# Side-chain changes in a nanobody directed at a response regulator

A largely helical surface that mixes greasy and charged side chains poses a double problem: a binder must cover the hydrocarbon while supplying partners for any polar group it shuts away from water. The target here, a response regulator transcription factor from Alphaproteobacteria (possibly one domain of it), presents such a surface. L21, L25, L29 and A116 lie among the acidic E20 and E30, the basic R117 and R127, and the polar T24, T28 and N113. All structures and binding effects described here are computed from models, and none is measured.

Target sequence: MSVEQKTRVLVIDDDPLILELVSTLLGTLECTVVGSALNGAEGLVLFTEERPDLVLLDFMMPGLSGLETLKKMLEIEPKATVVMLTAVENSAVSDDCILAGAQDFIRKDLPPNDLARRLSDLVNKIRIA

The starting binder is a 118-residue nanobody (VHH): QVQLQESGGGLVQPGGSLRLSCAASGSISGLIAMGWYRQVPGKERELVATIFGDGFIVFADSARGRFTISRGNAKNTVYLQMNNLKPEDTAVYYCWSLGLRYGLTQTWGQGTQVTVSS

Predicted structure:
């Protein structure tokens, strides 16, 4: 059922240009970016504070990796919806994330309009569910 | 740097229609999207509609089915056709654009008032 409240999204990526692009594109959709983080540790803090509807989580991060961050988020909230952001096409890596509980993947190296389409589809799915 | 000029706002009775237009000028070669937001005094600005360079369109739920968004011939002008207007559509409507040439840049127009009054 569509409600008046927008989907609340947390974005985690160690690349500040990706954070800016994804957050700006999300701003053109029926959603609210409730936080953004440059690393997994800060992302986990925002996750617990903001309780987002959707997390967009970079796979390749120094320090606490995307996979480790995903696992910790699901320990905190097993029903969390986490979608991985990736620049790589590696099925073995993506299988590990899916087995750990990631909902899906989005390629962050898509052209901006294609990335917006993917983000729009994802946001709409969550609003309907 | 991009500049946006809105026009077409005004006073209309419930059920009426208005057509807003927005012309972009300046450094427009890097624009990837244009659109409309609206703001009621004391509330946050909210999305109405966005159109991307390839024609991909996003509507807010409140606009879906009643509003349409389109581009002009030169692709630096965007139109918002608003039909079946309701009092709750009363707001300042802002044109908005997104560019990706020298980093990610958002630009806002000055706004045009739309008033729907019985």
């Amino acid at each position: 059922m569509s409600v008046e409240q927008k989907t609340r999204v947390l974005v985690i990526d160690d690349d500040p240009l990706i954070l800016e692009l994804v957050s700006t594109l999300l701003g053109t959709l029926e959603c609210t970016v409730v936080g953004s983080a440059l690393n997994g540790a800060e992302g986990l803090v925002l996750f617990t504070e903001e309780r987002p509807d959707l997390v967009l989580l970079d796979f390749m991060m120094p320090g606490l990796s995307g996979l480790e961050t995903l696992k910790k988020m699901l320990e905190i909230e097993p029903k969390a919806t986490v979608v991985m952001l990736t620049a790589v096409e590696n099925s073995a890596v993506s299988d590990d994330c899916i087995l750990a509980g990631a909902q899906d993947f989005i390629r962050k190296d898509l052209p901006p309009n294609d990335l917006a389409r993917r983000l729009s589809d994802l946001v709409n799915k969550i609003r309907i569910a | 740097q991009v500049q946006l000029q809105e026009s077409g706002g005004g006073l209309v009775q419930p059920g009426g229609s208005l057509r807003l237009s927005c012309a972009a000028s300046g450094s427009i070669s890097g624009l990837i999207a244009m659109g409309w937001y609206r703001q009621v005094p004391g509330k946050e600005r909210e999305l109405v509609a966005t159109i991307f360079g390839d024609g991909f369109i996003v509507f807010a739920d409140s606009a879906r089915g009643r509003f349409t968004i389109s581009r002009g011939n030169a692709k630096n002008t965007v139109y918002l056709q608003m039909n079946n207007l309701k009092p709750e559509d009363t707001a300042v409507y802002y044109c908005w654009s997104l560019g990706l040439r020298y980093g990610l840049t958002q630009t806002w127009g000055q706004g045009t008032q739309v008033t729907v009054s019985s």

Residues are numbered sequentially along each chain, without an antibody numbering scheme. Each design is made from, and compared with, the best design so far, called the parent.

## Design 1: V58T

V58, in the binder's CDR2, packs against L29 in a loop of the target. The predicted effect of V58T on binding is strongly positive, and this design becomes the parent.

T58 keeps the L29 contact and adds a hydrogen bond to the backbone of target T28. Threonine has nearly the shape of valine, with a hydroxyl in place of a methyl, so it probably satisfies a backbone polar group at little cost to packing.

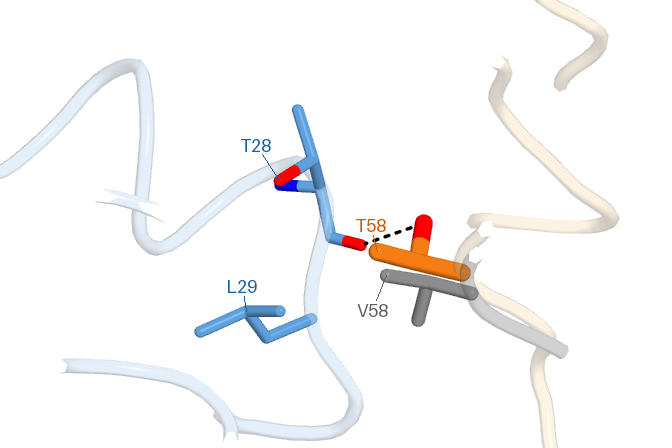
V58T beside target T28 and L29, with the old side chain in gray, the new one in orange and target residues in blue. Only one of the repeated predictions is pictured each time, with dashes for its possible hydrogen bonds; the text follows the consensus of the predictions, so the two can differ.

## Design 2: I32L and F52L

The binder's I32, in CDR1, rests on target P112, while F52, in CDR2, lies against target L25, N113 and A116. In the model, the I32L/F52L variant binds far less strongly than the parent.

No reliable pose emerges, so there are no new contacts to inspect. Leucine may be too small to replace a ring that bridges separate helices, although the altered branching at position 32 could also contribute.

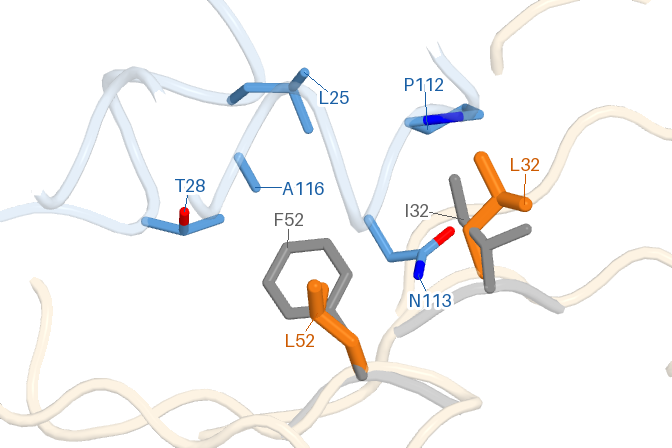
F52L and I32L laid onto the parent's pose, near target L25, T28, P112, N113 and A116.

## Design 3: F56I

F56, in CDR2, covers A116, R117 and S120 along a target helix. The F56I variant is predicted to be a much worse binder than the parent.

The model cannot place it with confidence. Isoleucine is also hydrophobic, but it is shorter and branches next to the backbone, which suggests that the reach and flat face of phenylalanine matter here.

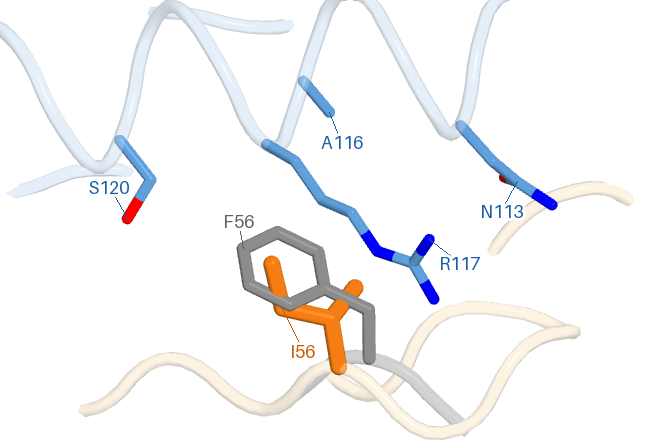
F56I near target N113, A116, R117 and S120.

## Design 4: I32V and G53N

I32 sits against target P112, and G53, in CDR2, has no consistent contact with the target. According to the prediction, I32V with G53N makes the binder better at holding the target, and both changes are carried forward.

V32 only grazes P112, and N53 finds no lasting partner. The contacts do not explain the gain, which cannot be assigned to either change alone.

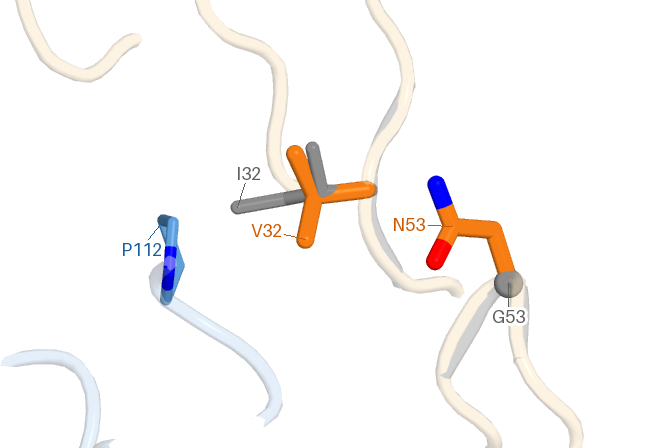
I32V and G53N near target P112.

## Design 5: F52W and L104Y

In the parent, F52 touches target L25, T28, N113 and A116, and L104, in CDR3, touches target E20 and L21. With F52W and L104Y, predicted affinity falls far below that of the parent.

W52 reaches P112 but leaves T28, and Y104 retains only L21. The backbone hydrogen bond from binder D61 to target E30 also disappears. Both replacements are bulkier, and either might nudge the binder out of position.

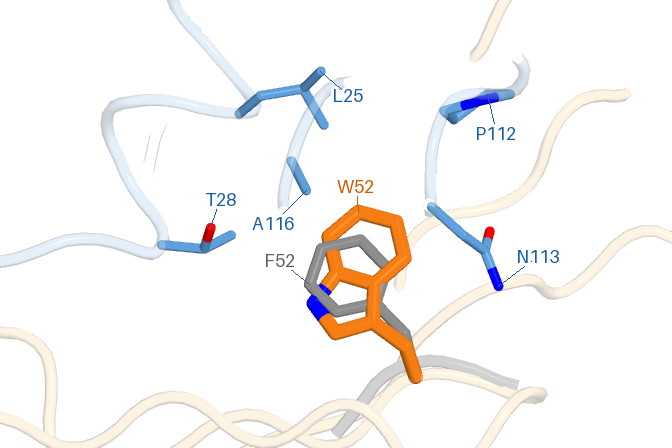
F52W among target L25, T28, P112, N113 and A116.

## Design 6: I57L and L104V

I57, in CDR2, makes no regular contact with the target, whereas L104 meets target E20 and L21. The computed effect of I57L with L104V is positive, and the pair enters the parent.

L57 likewise has no steady partner, but V104 touches T24 as well as E20 and L21. Elsewhere, binder L100 now packs against target L21, binder N53 hydrogen-bonds to target N113, and binder D54 is no longer close to the like charge of target D114. A smaller residue at 104 may let CDR3 settle against the helix, though I57L could share the credit.

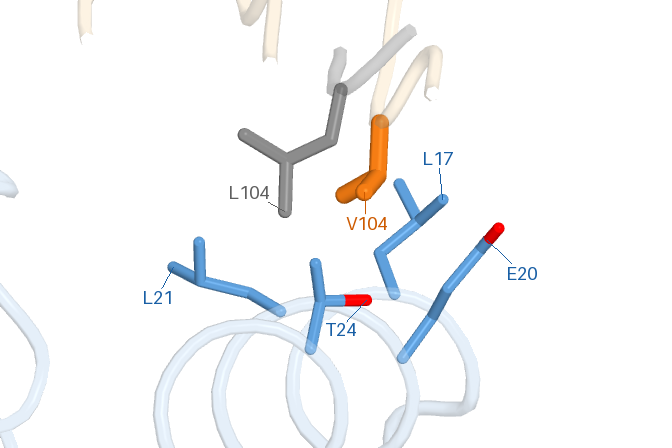
L104V beside target L17, E20, L21 and T24.

## Design 7: R101T

R101 belongs to CDR3 but does not consistently engage the target. The R101T variant is expected to bind about as strongly as the parent, which is retained.

T101 is equally unengaged, and binder F56 loses its contact with target S120 at no evident cost. The positive charge at 101 seems to contribute little.

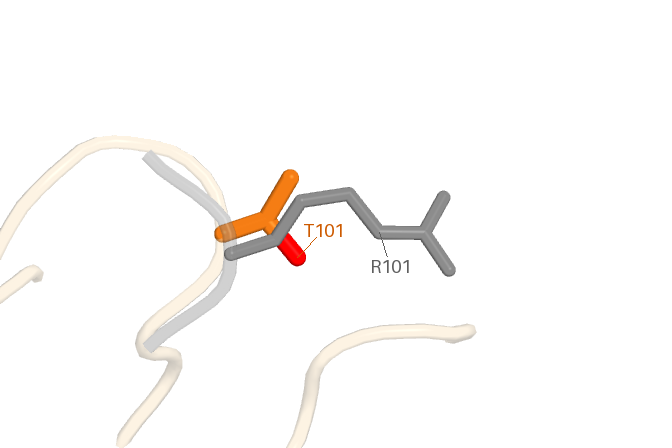
R101T, with no target residue close enough to be drawn.

## Design 8: Q106D

Q106, in CDR3, packs against target T24. In the prediction, the Q106D variant looks like a far poorer binder than the parent.

It has no dependable pose. Aspartate shortens the side chain and adds a charge, which is likely to be costly where a neutral residue lay against the target without a positive partner.

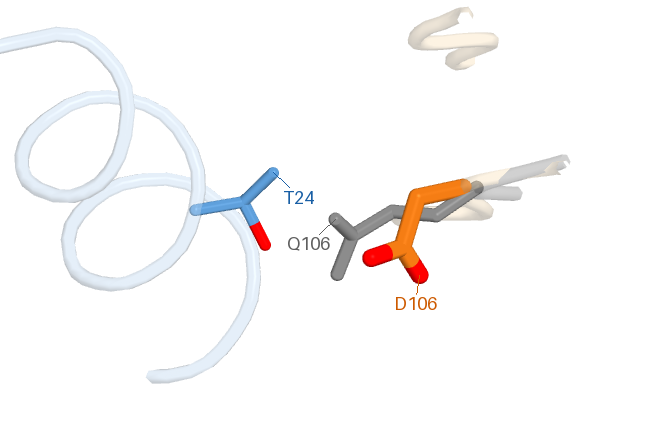
Q106D laid onto the parent's pose, beside target T24.

## Design 9: W96D

W96, also in CDR3, leans on target T28. According to the prediction, W96D makes the binder much worse at holding the target.

The complex cannot be modelled with confidence. A small carboxylate offers none of the broad nonpolar surface of an indole, and its introduction may also disturb the nanobody's own packing.

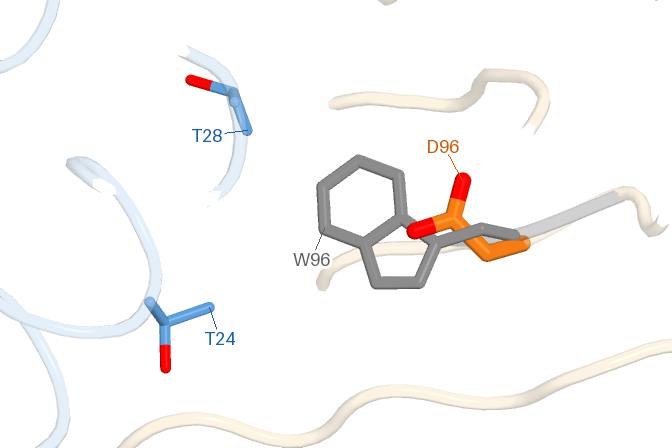
W96D laid onto the parent's pose, near target T24 and T28.

## Design 10: D54Y and L98V

D54, in CDR2, packs against and hydrogen-bonds to target N113 and forms a salt bridge with target R117. L98, in CDR3, touches target T24. Modelled affinity is greatly diminished by D54Y with L98V.

Y54 still packs against N113, but its hydrogen bond and salt bridge are gone, as is the hydrogen bond from binder N53. V98 keeps T24. The loss of polar pairing is the likelier cause, although the changes are not tested separately.

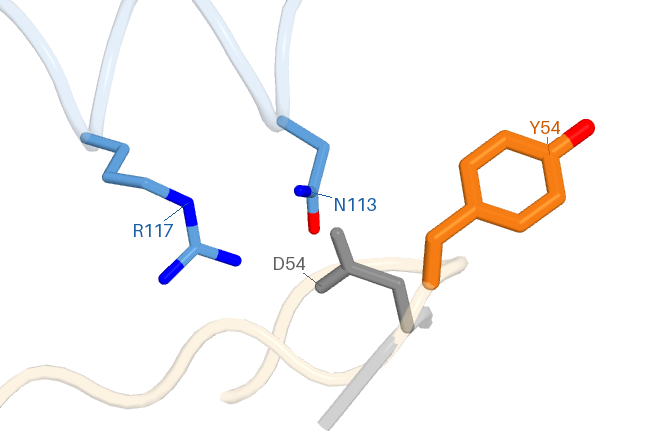
D54Y beside target N113 and R117.

## Design 11: T105I and Q106E

T105, in CDR3, has no stable contact with the target, while its neighbour Q106 rests on target T24. The predicted effect of T105I with Q106E is strongly negative.

No trustworthy pose is found. Glutamate preserves the length of glutamine, so this result and Q106D together point toward negative charge as the difficulty, perhaps because target E20 lies a helical turn from T24. This design alone cannot exclude a role for T105I.

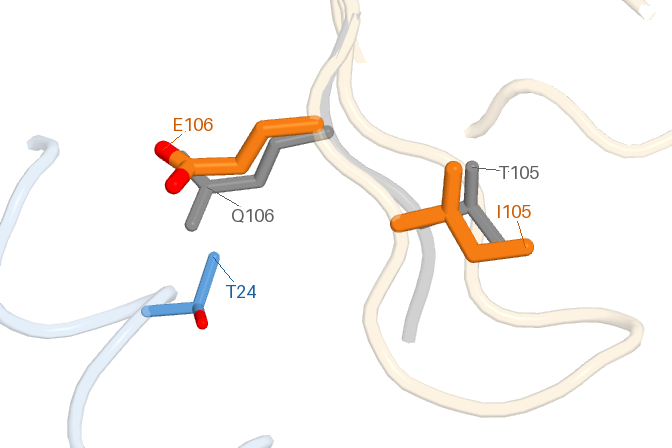
Q106E and T105I laid onto the parent's pose, near target T24.

## Design 12: F56M

The parent's F56 spans target A116, R117 and S120. The F56M variant is computed to bind much more weakly than the parent.

M56 keeps A116 and R117 but not S120, and binder N53 and D54 both lose their hydrogen bonds to target N113. Since design 7 gives up S120 without penalty, that contact is unlikely to be the whole explanation. The rigid phenyl ring may brace CDR2 in a way that neither methionine nor isoleucine can.

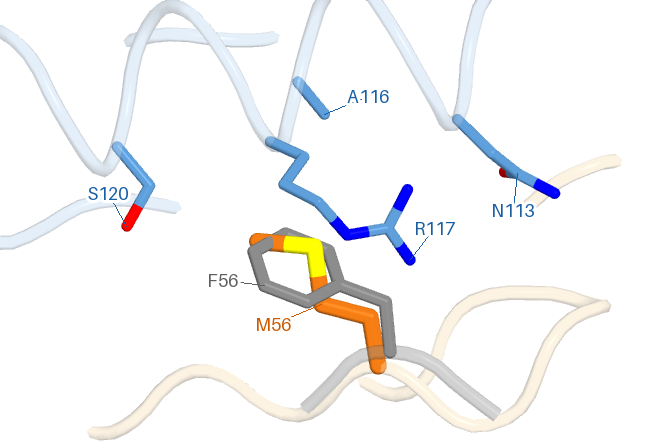
F56M near target N113, A116, R117 and S120.

## Design 13: T50L and T58L

In CDR2, T50 packs against target T28, while T58 hydrogen-bonds to that residue's backbone and touches target L29. The T50L/T58L variant is modelled as a far worse binder than the parent.

The leucines retain the packing contacts, but L58 cannot make the hydrogen bond. In the framework, binder Y37 loses its hydrogen bond to the backbone of target G27, and binder L47 leaves T28 and L29. Binder D54 also approaches target D114 again. The added bulk probably lifts the framework away, and the missing hydroxyl at 58 is consistent with design 1.

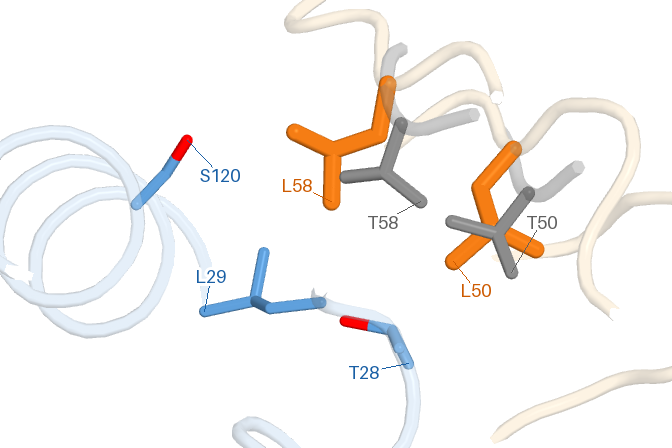
T58L and T50L near target T28, L29 and S120.

## Design 14: G99Q and T105I

Neither G99 nor T105, both in CDR3, has a steady contact with the target. According to the prediction, G99Q with T105I leaves the binder no better or worse at holding the target, and the parent stands.

The new side chains also lack partners. Binder V32 packs against target P112, while binder D54 moves near the like charge of target D114. The tolerance of T105I here strengthens the case against Q106E in design 11.

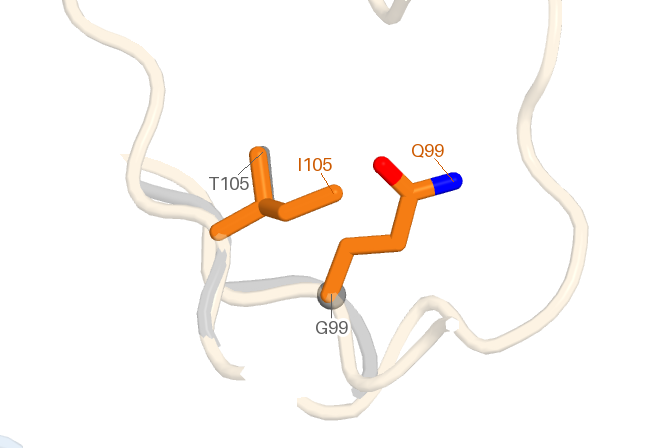
G99Q and T105I, with no target residue close enough to be drawn.

## Design 15: G99Q and G103R

G103, like G99, is a CDR3 glycine with no persistent target contact. With G99Q and G103R, predicted affinity stays about level with the parent's, and neither change is kept.

Q99 remains unengaged, and R103 merely brushes target L17. The V32 and D54 shifts of design 14 recur, and binder N53 loses its hydrogen bond to target N113, which therefore seems dispensable on its own.

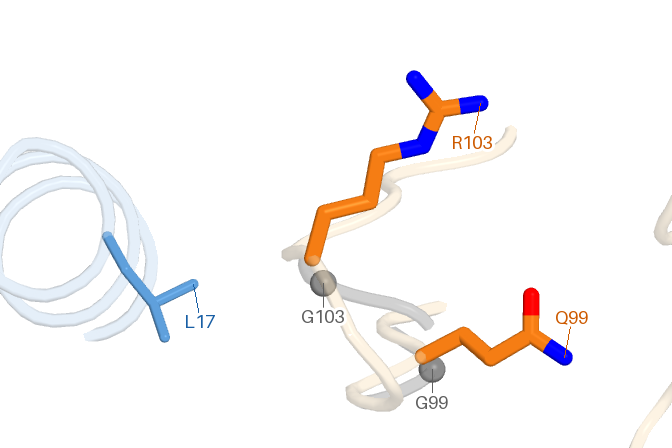
G103R and G99Q near target L17.

## Design 16: N53Y and F56Y

N53 hydrogen-bonds to target N113, and F56 lies over target A116, R117 and S120. The computed effect of N53Y with F56Y is negative, though less severe than that of the other replacements of F56.

Y53 only skims target P111, P112 and N113, and Y56 keeps A116 and R117 but not S120. Binder R64 moves away from the like charge of target R127, without rescuing the design. Keeping a ring at 56 may soften the loss, but either tyrosine could be responsible for it.

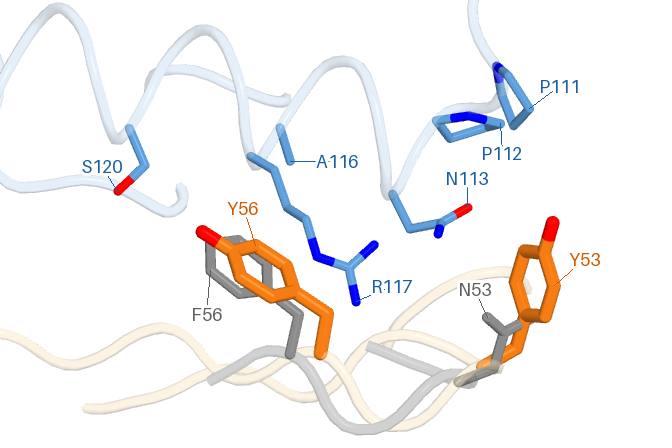
F56Y and N53Y near target P111, P112, N113, A116, R117 and S120.

## The resulting design

The best design overall is design 6, which carries I32V, G53N, I57L, V58T and L104V. Its interface is modelled with confidence, and it is predicted to bind far better than the starting nanobody.

Final sequence: QVQLQESGGGLVQPGGSLRLSCAASGSISGLVAMGWYRQVPGKERELVATIFNDGFLTFADSARGRFTISRGNAKNTVYLQMNNLKPEDTAVYYCWSLGLRYGVTQTWGQGTQVTVSS

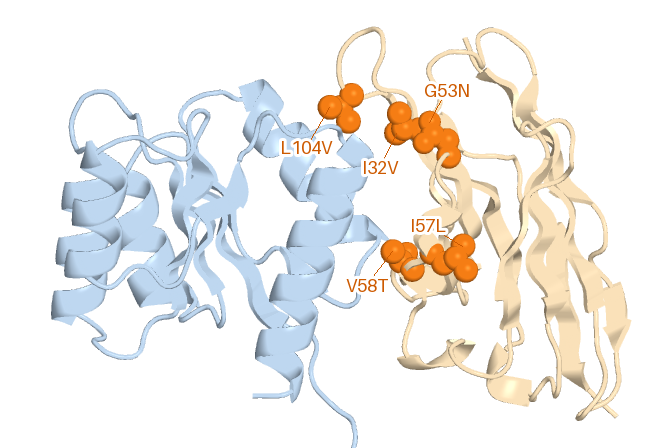
The final complex, with the target in pale blue, the binder in pale orange and the side chains that differ from the start as orange spheres.

## What the target asks of a binder

Around target G27 to L29, the predictions favor compact side chains and hydrogen bonds to the backbone. Threonine at binder position 58 is the clearest single gain, and it sits alongside T50, W96 and the framework residues Y37 and L47. Along the target helix from N113 to S120, they favor phenylalanine at 56 and, on the evidence of paired changes, phenylalanine at 52 and aspartate at 54 facing R117. Against target E20, L21 and T24, the favored design offers modest aliphatic residues (L98, L100 and V104) and a neutral Q106.

Binder positions 99, 101, 103 and 105 appear tolerant, but the changes tried there bring no predicted gain. The models argue against acidic residues at 96 or 106 and nonaromatic replacements at 56. Less certainly, they disfavor resizing F52, removing the charge at 54, and adding bulk at 50, 58 or 104.